An exposed strand edge lying beside a helix poses a mixed chemical problem. A binder has to satisfy backbone hydrogen-bonding groups, cover nonpolar side chains and accommodate nearby charges, all on one surface. Here that surface belongs to human Pleckstrin homology-like domain family B member 1 (PHLDB1), and the binder is a nanobody.

Target sequence: SKVCRGYLVKMGGKIKSWKKRWFVFDRLKRTLSYYVDKHETKLKGVIYFQAIEEVYYDHLRSAAKKRFFRFTMVTESPNPALTFCVKTHDRLYYMVAPSAEAMRIWMDVIVTGAE

Starting nanobody: EVQLVESGGGLVQPGGSLRLSCAASGFDFDGYWMSWVRQAPGKGLEWIGRIWSRGSTNYNPSLKSLVTISRDNSKNTLYLQMNSLRAEDTATYYCARDIMFIQNKKTGETTSYMDVWGQGTTVTVSS

Structure prediction before any mutation:
Amino acid sequence: SKVCRGYLVKMGGKIKSWKKRWFVFDRLKRTLSYYVDKHETKLKGVIYFQAIEEVYYDHLRSAAKKRFFRFTMVTESPNPALTFCVKTHDRLYYMVAPSAEAMRIWMDVIVTGAE
Amino acid sequence: EVQLVESGGGLVQPGGSLRLSCAASGFDFDGYWMSWVRQAPGKGLEWIGRIWSRGSTNYNPSLKSLVTISRDNSKNTLYLQMNSLRAEDTATYYCARDIMFIQNKKTGETTSYMDVWGQGTTVTVSS
């Protein structure tokens, strides 16, 4: 698909709390942008495809690491099983999908875009 | 308990074809990326390819013309179709749950991190 739109809950950058954001994946622009809401009038951030270094299932990676890095900071996800991560050079984005179906769609579109 | 079980291996003649299956249980299969990996006797692991949750695939360039990966999410089953088999394709073939996409931005090379592996099924290509 060329465009994918929907709400995801993400950890905020400056203020570390879980925030609902309207995400827009655009294959032609090669961006994953997010806005305050579905009206797309206030842009909050842009993730460029070429900046994406990693995409992964957070709960499986975090479980493997928790045995050794129990003190890793991030405020606990409201739904760990539906949380995925996108890592860029500057930042680690934590995103929570509203359903398992949404999660697999978003993860697939993001990786095929970044590839 | 998360489990992956490969089947369909055996003896095949050069030039032949074979389809391997990987039965998944203990997790929501259609929500996860999956990979096939092989290991020839006395050699290291060689990644064959991966399939995203919705069916898009990404292959090892050296094997791309020989293999096709598919999945049937309704049956919790991953498949590897191999054609025009050669003696050098003799190996143990593993399916694995792929949980991490990693990309080298300078070379474009991608890698995976696989957390659950099957026991493997052996394919022997011989006259």

All structures and binding effects described here are computed, and none is measured. Residues are numbered sequentially along each chain, without an antibody numbering scheme. Each candidate is made from, and compared with, the parent sequence, meaning the best design so far.

## Candidate 1: Q103K/K105P

In CDR3, binder Gln103 pairs backbones with target Glu53 and hydrogen-bonds to the backbone of target Ala114. Binder Lys105 rests against target Gln50 and Glu53. What is the expected effect of Q103K/K105P on binding?

Prediction: Enhanced binding, and this becomes the parent sequence.

Lys103 keeps the glutamine's bonds, while Pro105 touches only target Glu53. Proline may stiffen the loop, but neither change is tested alone here.

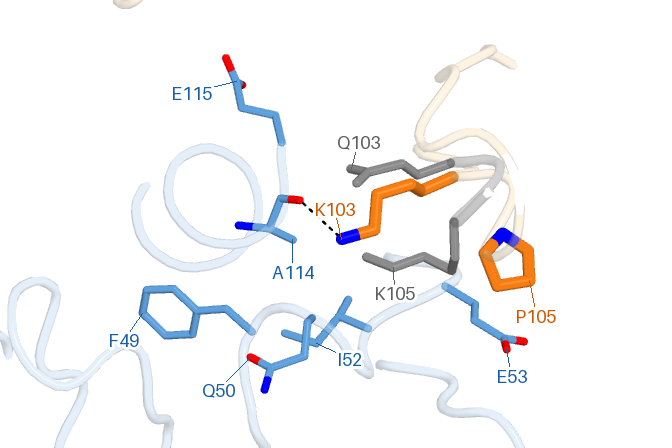
Q103K/K105P near target Gln50, Glu53 and Ala114, with old side chains gray, new ones orange and target residues blue. Here and below, any dashes link polar atoms that lie close in one sampled model; only those that persist from model to model count as bonds in the text.

## Candidate 2: W52K/F101Y

Binder Trp52, in CDR2, covers target Val111 and Thr112 and hydrogen-bonds to Glu115. Binder Phe101, in CDR3, pairs backbones with target Val55 and contacts Val111, Ala114 and Glu115. How does W52K/F101Y fare against the parent sequence?

Prediction: It fares far worse.

No reliable bound arrangement emerges. Losing an aromatic ring or burying a hydroxyl could each disturb this largely nonpolar patch.

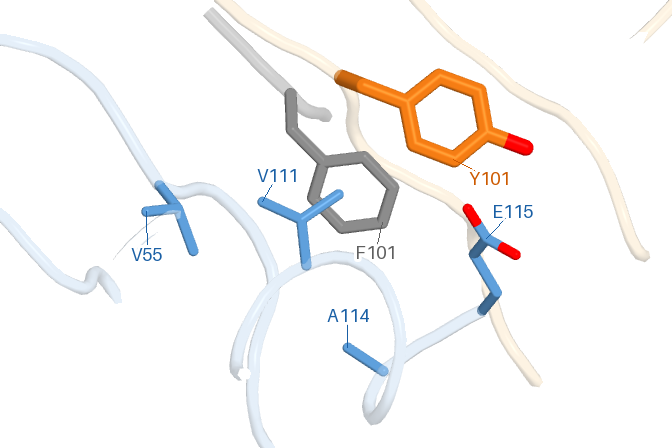
F101Y with target Val55, Val111, Ala114 and Glu115.

## Candidate 3: R97P/K103Q

In CDR3, binder Arg97 grazes target Leu60, while binder Lys103 bonds to target Glu53 and Ala114. Is binding stronger or weaker with R97P/K103Q?

Prediction: Much weaker.

The nanobody cannot be placed with confidence. Proline may distort the base of CDR3, though the return to glutamine could also contribute.

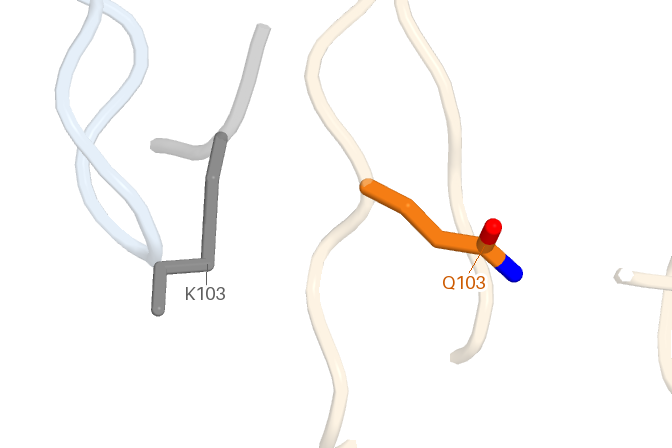
K103Q, with the old binder laid onto the new pose and no target residue near enough to draw.

## Candidate 4: D30S/K103Q

Binder Asp30, in CDR1, forms a salt bridge with target Arg104, and binder Lys103 holds the backbone of target Glu53 and Ala114. What should D30S/K103Q do to binding?

Prediction: Diminish it greatly.

The modelled placement is again uncertain. Serine cannot form the salt bridge, but this candidate shares K103Q with the previous one, so the loss cannot be assigned to D30S.

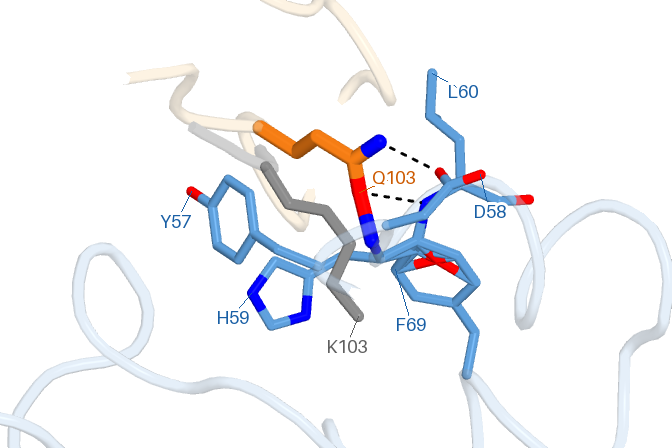
K103Q, with the old binder overlaid on the new pose, near target Tyr57, Asp58, His59, Leu60 and Phe69.

## Candidate 5: K103L

Binder Lys103 meets target Glu53 through its main chain and target Ala114 through its side chain. How does K103L alone compare with the parent sequence?

Prediction: It fares far worse.

No dependable complex results. Lysine and glutamine side chains can both donate a hydrogen bond to a backbone carbonyl. Leucine's cannot, which may leave this end of the loop unanchored.

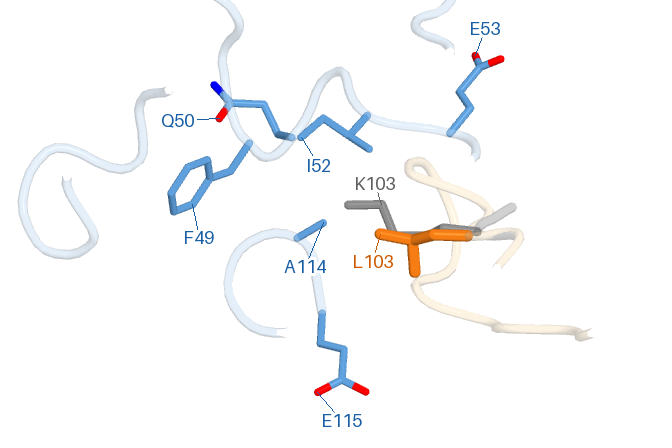
K103L beside target Ile52, Glu53 and Ala114.

## Candidate 6: R54H

In CDR2, binder Arg54 lies against Ile105 of the target helix and makes a backbone hydrogen bond to target Asp108. Stronger or weaker with R54H?

Prediction: Weaker.

His54 keeps that bond and adds a side-chain bond to target Asp108, but leaves Ile105. The salt bridge from binder Asp30 to target Arg104 also disappears. Arginine's reach and positive charge probably suit this spot better.

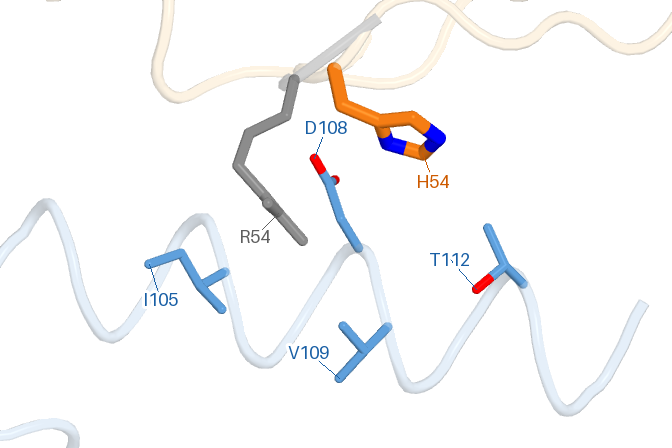
R54H with target Ile105, Asp108, Val109 and Thr112.

## Candidate 7: W52Y/S53T

Binder Trp52 contacts target Val111, Thr112 and Glu115, while its neighbour Ser53 offers only a backbone bond to target Asp108. What effect is expected from W52Y/S53T?

Prediction: Greatly enhanced binding, and both changes are carried forward.

Tyr52 preserves the tryptophan's contacts and also reaches target Asp108. Thr53 nestles against target Arg104 and Asp108, adding a hydrogen bond to the latter. Farther away, binder Lys103 gains a bond to the backbone of target Ile52. Together, the changes seem to seat CDR2 more snugly on the helix.

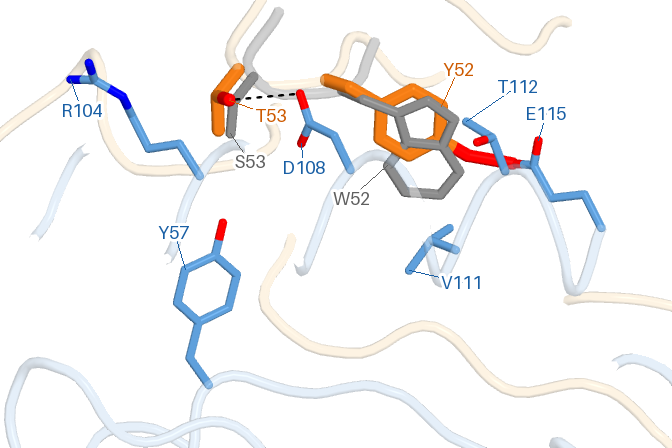
W52Y/S53T with target Arg104, Asp108, Val111, Thr112 and Glu115.

## Candidate 8: Y113W

Binder Tyr113, late in CDR3, touches target Ala64. How does Y113W fare?

Prediction: About equally, so tyrosine stays.

Trp113 touches the same alanine, which probably offers little extra surface to a larger ring. Elsewhere, binder Phe101 gains contact with target Glu54, and binder Asp30 loses its salt bridge.

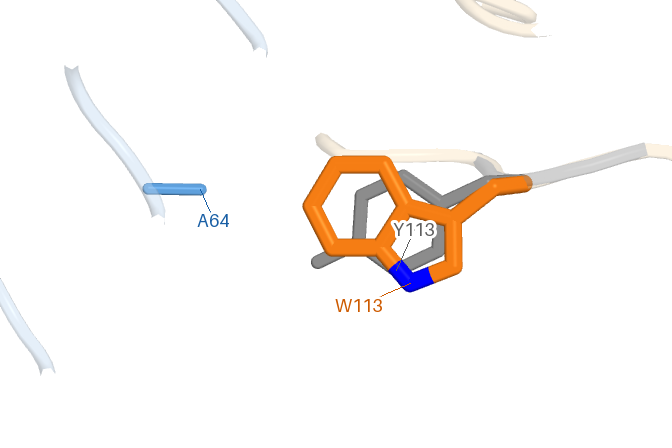
Y113W beside target Ala64.

## Candidate 9: S112K

Binder Ser112, also in CDR3, makes no lasting contact with the target. Does S112K make binding stronger or weaker?

Prediction: Much weaker.

Lys112 finds no steady partner either. Binder Met100 loses contact with target Glu54, and binder Lys103 loses its bond to target Ile52, suggesting an indirect disturbance of the loop.

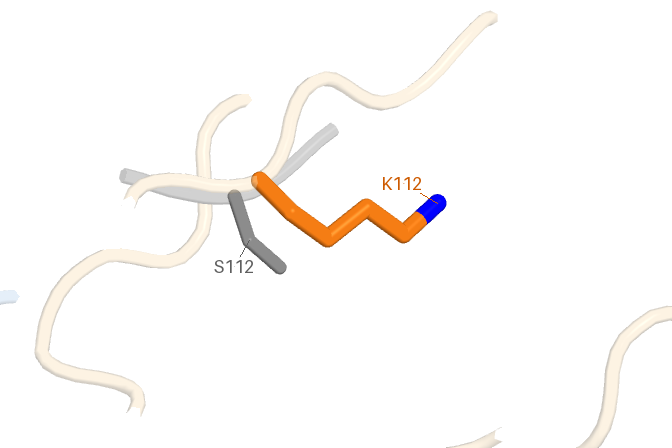
S112K, with no target residue close enough to show.

## Candidate 10: S112N

Asparagine is a neutral, polar alternative to binder Ser112, which has no regular target partner. What is the expected effect of S112N?

Prediction: Diminished binding.

Asn112 likewise makes no steady target contact, and the contacts do not explain the decline.

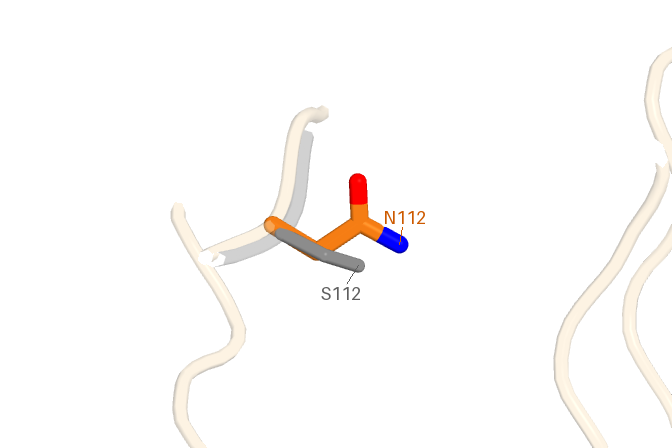
S112N, with no target residue within drawing range.

## Candidate 11: S112W

A large aromatic ring now replaces the same unengaged binder serine. How does S112W compare with the parent sequence?

Prediction: It fares slightly better and is kept.

Trp112 reaches target Val111 and Glu115. Binder Thr53 and Tyr113 gain bonds to the target backbone at Arg104 and Ala63, respectively. However, binder Tyr52 and Asn58 stop packing against target Glu115, and binder Asp30 loses its salt bridge. This exchange may explain why the gain is small.

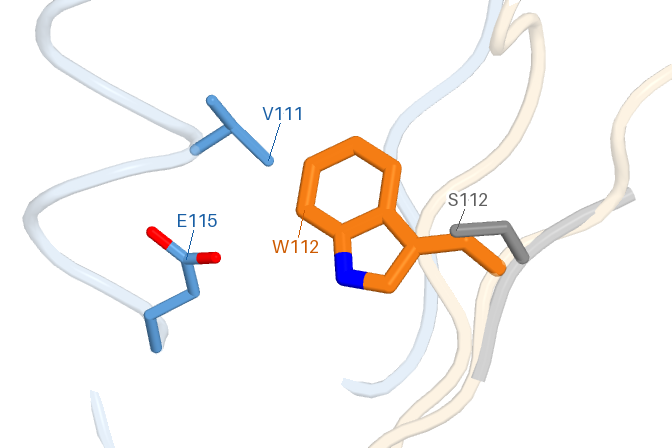
S112W with target Val111 and Glu115.

## Candidate 12: G31M

Binder Gly31, in CDR1, has only a backbone hydrogen bond to target Tyr57. Stronger or weaker with G31M?

Prediction: Neither; it is about equal, and glycine stays.

Met31 keeps the bond and reaches target Ala100, Met103 and Arg104. Meanwhile, CDR3 gives up contacts with target Ala63 and Ala64, possibly offsetting the new packing.

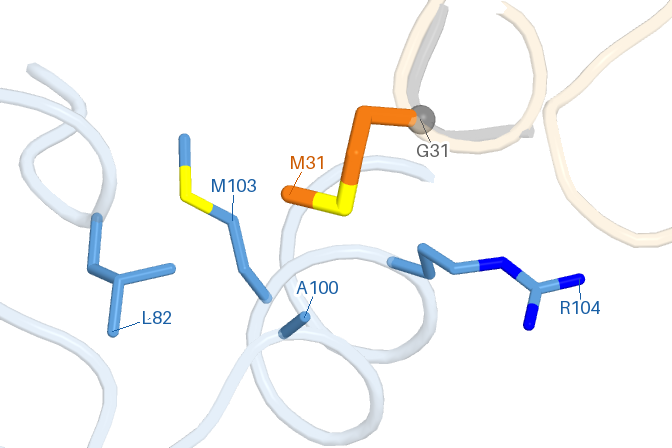
G31M among target Leu82, Ala100, Met103 and Arg104.

## Candidate 13: W33V

Binder Trp33, in CDR1, spans target Val55 and Tyr57 on the strand and Met107 and Val111 on the helix. It also hydrogen-bonds to target Tyr57 and Asp108. What should W33V do to binding?

Prediction: Diminish it greatly.

Val33 merely brushes target Tyr57, and binder Thr53 loses its hold on target Asp108. Despite some new contacts elsewhere, valine appears too small to bridge strand and helix, and it lacks tryptophan's ring NH donor.

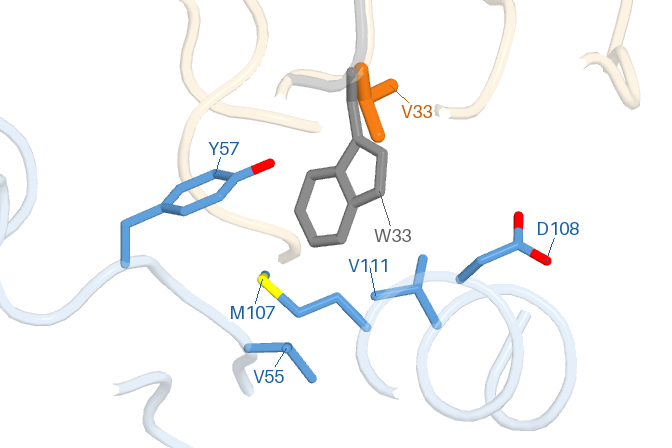
W33V with target Val55, Tyr57, Met107, Asp108 and Val111.

## Candidate 14: G31L

Binder Gly31 still meets target Tyr57 through its backbone alone. How does G31L fare?

Prediction: It fares better and becomes the parent sequence.

Leu31 retains the bond and settles against target Ala100 and Met103. Binder Arg54 gains a salt bridge to target Asp108, and binder Met100 contacts target Glu54. CDR3 loses the same contacts as with G31M, so the difference may lie in leucine's more compact, less flexible shape.

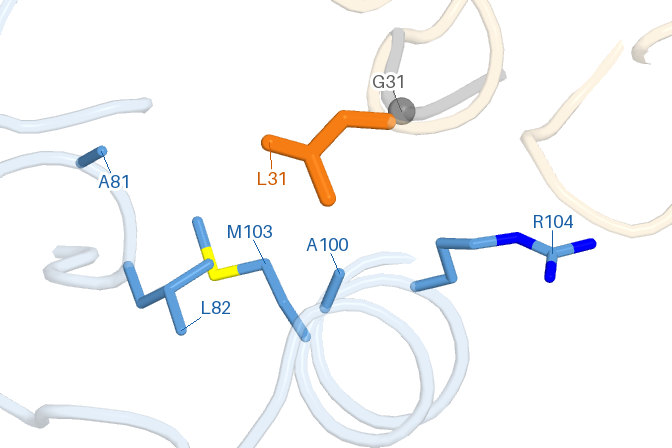
G31L among target Ala81, Leu82, Ala100, Met103 and Arg104.

## Candidate 15: I99F

Binder Ile99, in CDR3, pairs backbones with target Tyr57 and leans on both Tyr57 and Leu60. Is binding stronger or weaker with I99F?

Prediction: Weaker.

Phe99 keeps the backbone pairing, but its ring lies against target Leu60, Arg61 and Ala64 and leaves Tyr57. Packing on that tyrosine may be worth more than the added reach.

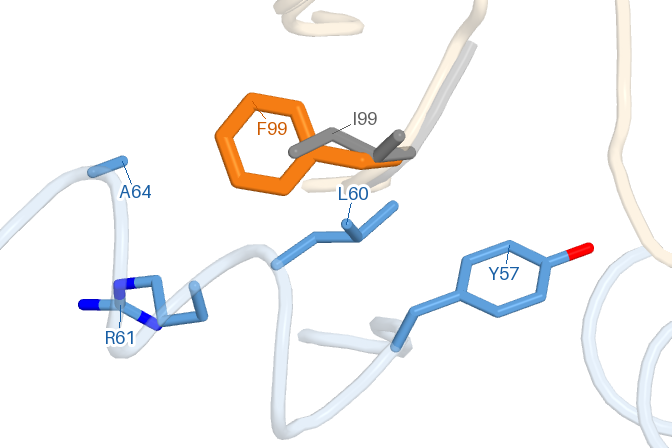
I99F with target Tyr57, Leu60, Arg61 and Ala64.

## Candidate 16: M100K

Binder Met100, in CDR3, lies across Glu54 and Tyr56 of the target strand. What effect is expected from M100K?

Prediction: Enhanced binding, and the change is carried forward.

Lys100 preserves that packing and adds a salt bridge to target Glu54, although binder Tyr32 and Ile99 lose touch with target Leu60. Lysine's hydrocarbon stem probably stands in for methionine while its charged tip complements the acid.

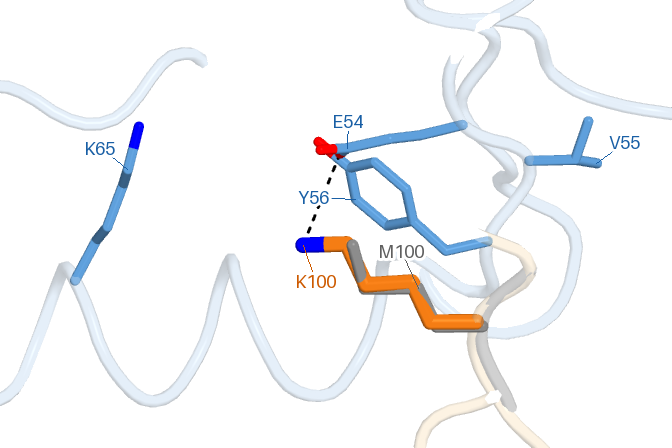
M100K with target Glu54, Val55, Tyr56 and Lys65.

## Candidate 17: W112Q

Binder Trp112 rests on target Val111 and Glu115. How does W112Q compare with the parent sequence?

Prediction: It fares about equally, so tryptophan stays.

Gln112 has no persistent target contact, but binder Tyr52 resumes packing against target Glu115. The tryptophan's contacts therefore look replaceable.

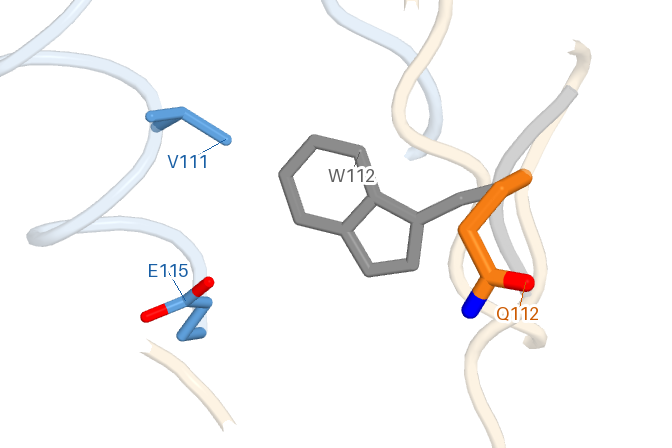
W112Q near target Val111 and Glu115.

## Candidate 18: L31Y

Binder Leu31 touches target Ala100 and Met103 and bonds through its backbone to target Tyr57. Stronger or weaker with L31Y?

Prediction: Weaker, so leucine stays.

Tyr31 keeps those contacts, adds packing on target Tyr57 and Leu82, and bonds to the backbone of target Ala81. Yet binder Trp33 loses contact with target Val55. The bulky ring may gain its contacts by shifting a more important neighbour.

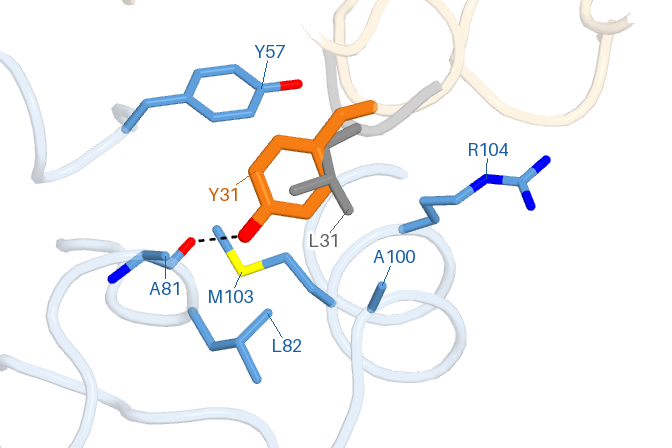
L31Y among target Tyr57, Ala81, Leu82, Ala100 and Met103.

## What this target wants

The best design overall carries G31L/W52Y/S53T/M100K/Q103K/K105P/S112W. It is predicted to bind far better than the starting nanobody, with a confidently modelled interface.

Final nanobody: EVQLVESGGGLVQPGGSLRLSCAASGFDFDLYWMSWVRQAPGKGLEWIGRIYTRGSTNYNPSLKSLVTISRDNSKNTLYLQMNSLRAEDTATYYCARDIKFIKNPKTGETTWYMDVWGQGTTVTVSS

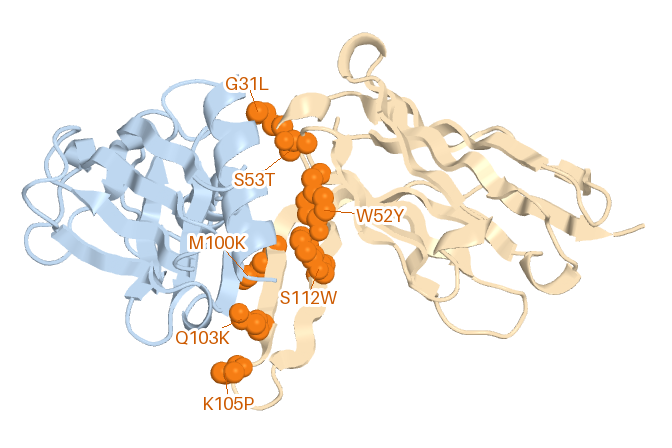
The whole final complex, with the target pale blue, the binder pale orange and side chains that differ from the start as orange spheres.

Along the target strand, the predictions favor backbone pairing from binder Ile99, Phe101 and Lys103 to target Tyr57, Val55 and Glu53. They prefer isoleucine to phenylalanine at binder position 99, a long positive side chain at 100 facing target Glu54, and a hydrogen-bond donor at 103, where lysine is favored in combination with Pro105.

Between strand and helix, they favor aromatic cover from binder Trp33 and Phe101 over target Val55 and Val111. On the helix, they favor binder Tyr52 and Thr53 as a pair, with Arg54 alongside, combining packing with hydrogen bonds to target Asp108 and Glu115. A medium-sized, branched nonpolar residue suits binder position 31.

The predictions argue against shrinking binder Trp33 to valine, or placing leucine at 103, histidine at 54 or tyrosine at 31. Binder position 112 accepts serine, tryptophan or glutamine, but fares poorly with asparagine and especially lysine, even without steady target contact. Added contacts alone do not ensure better predicted binding, so check what each change costs the rest of the interface.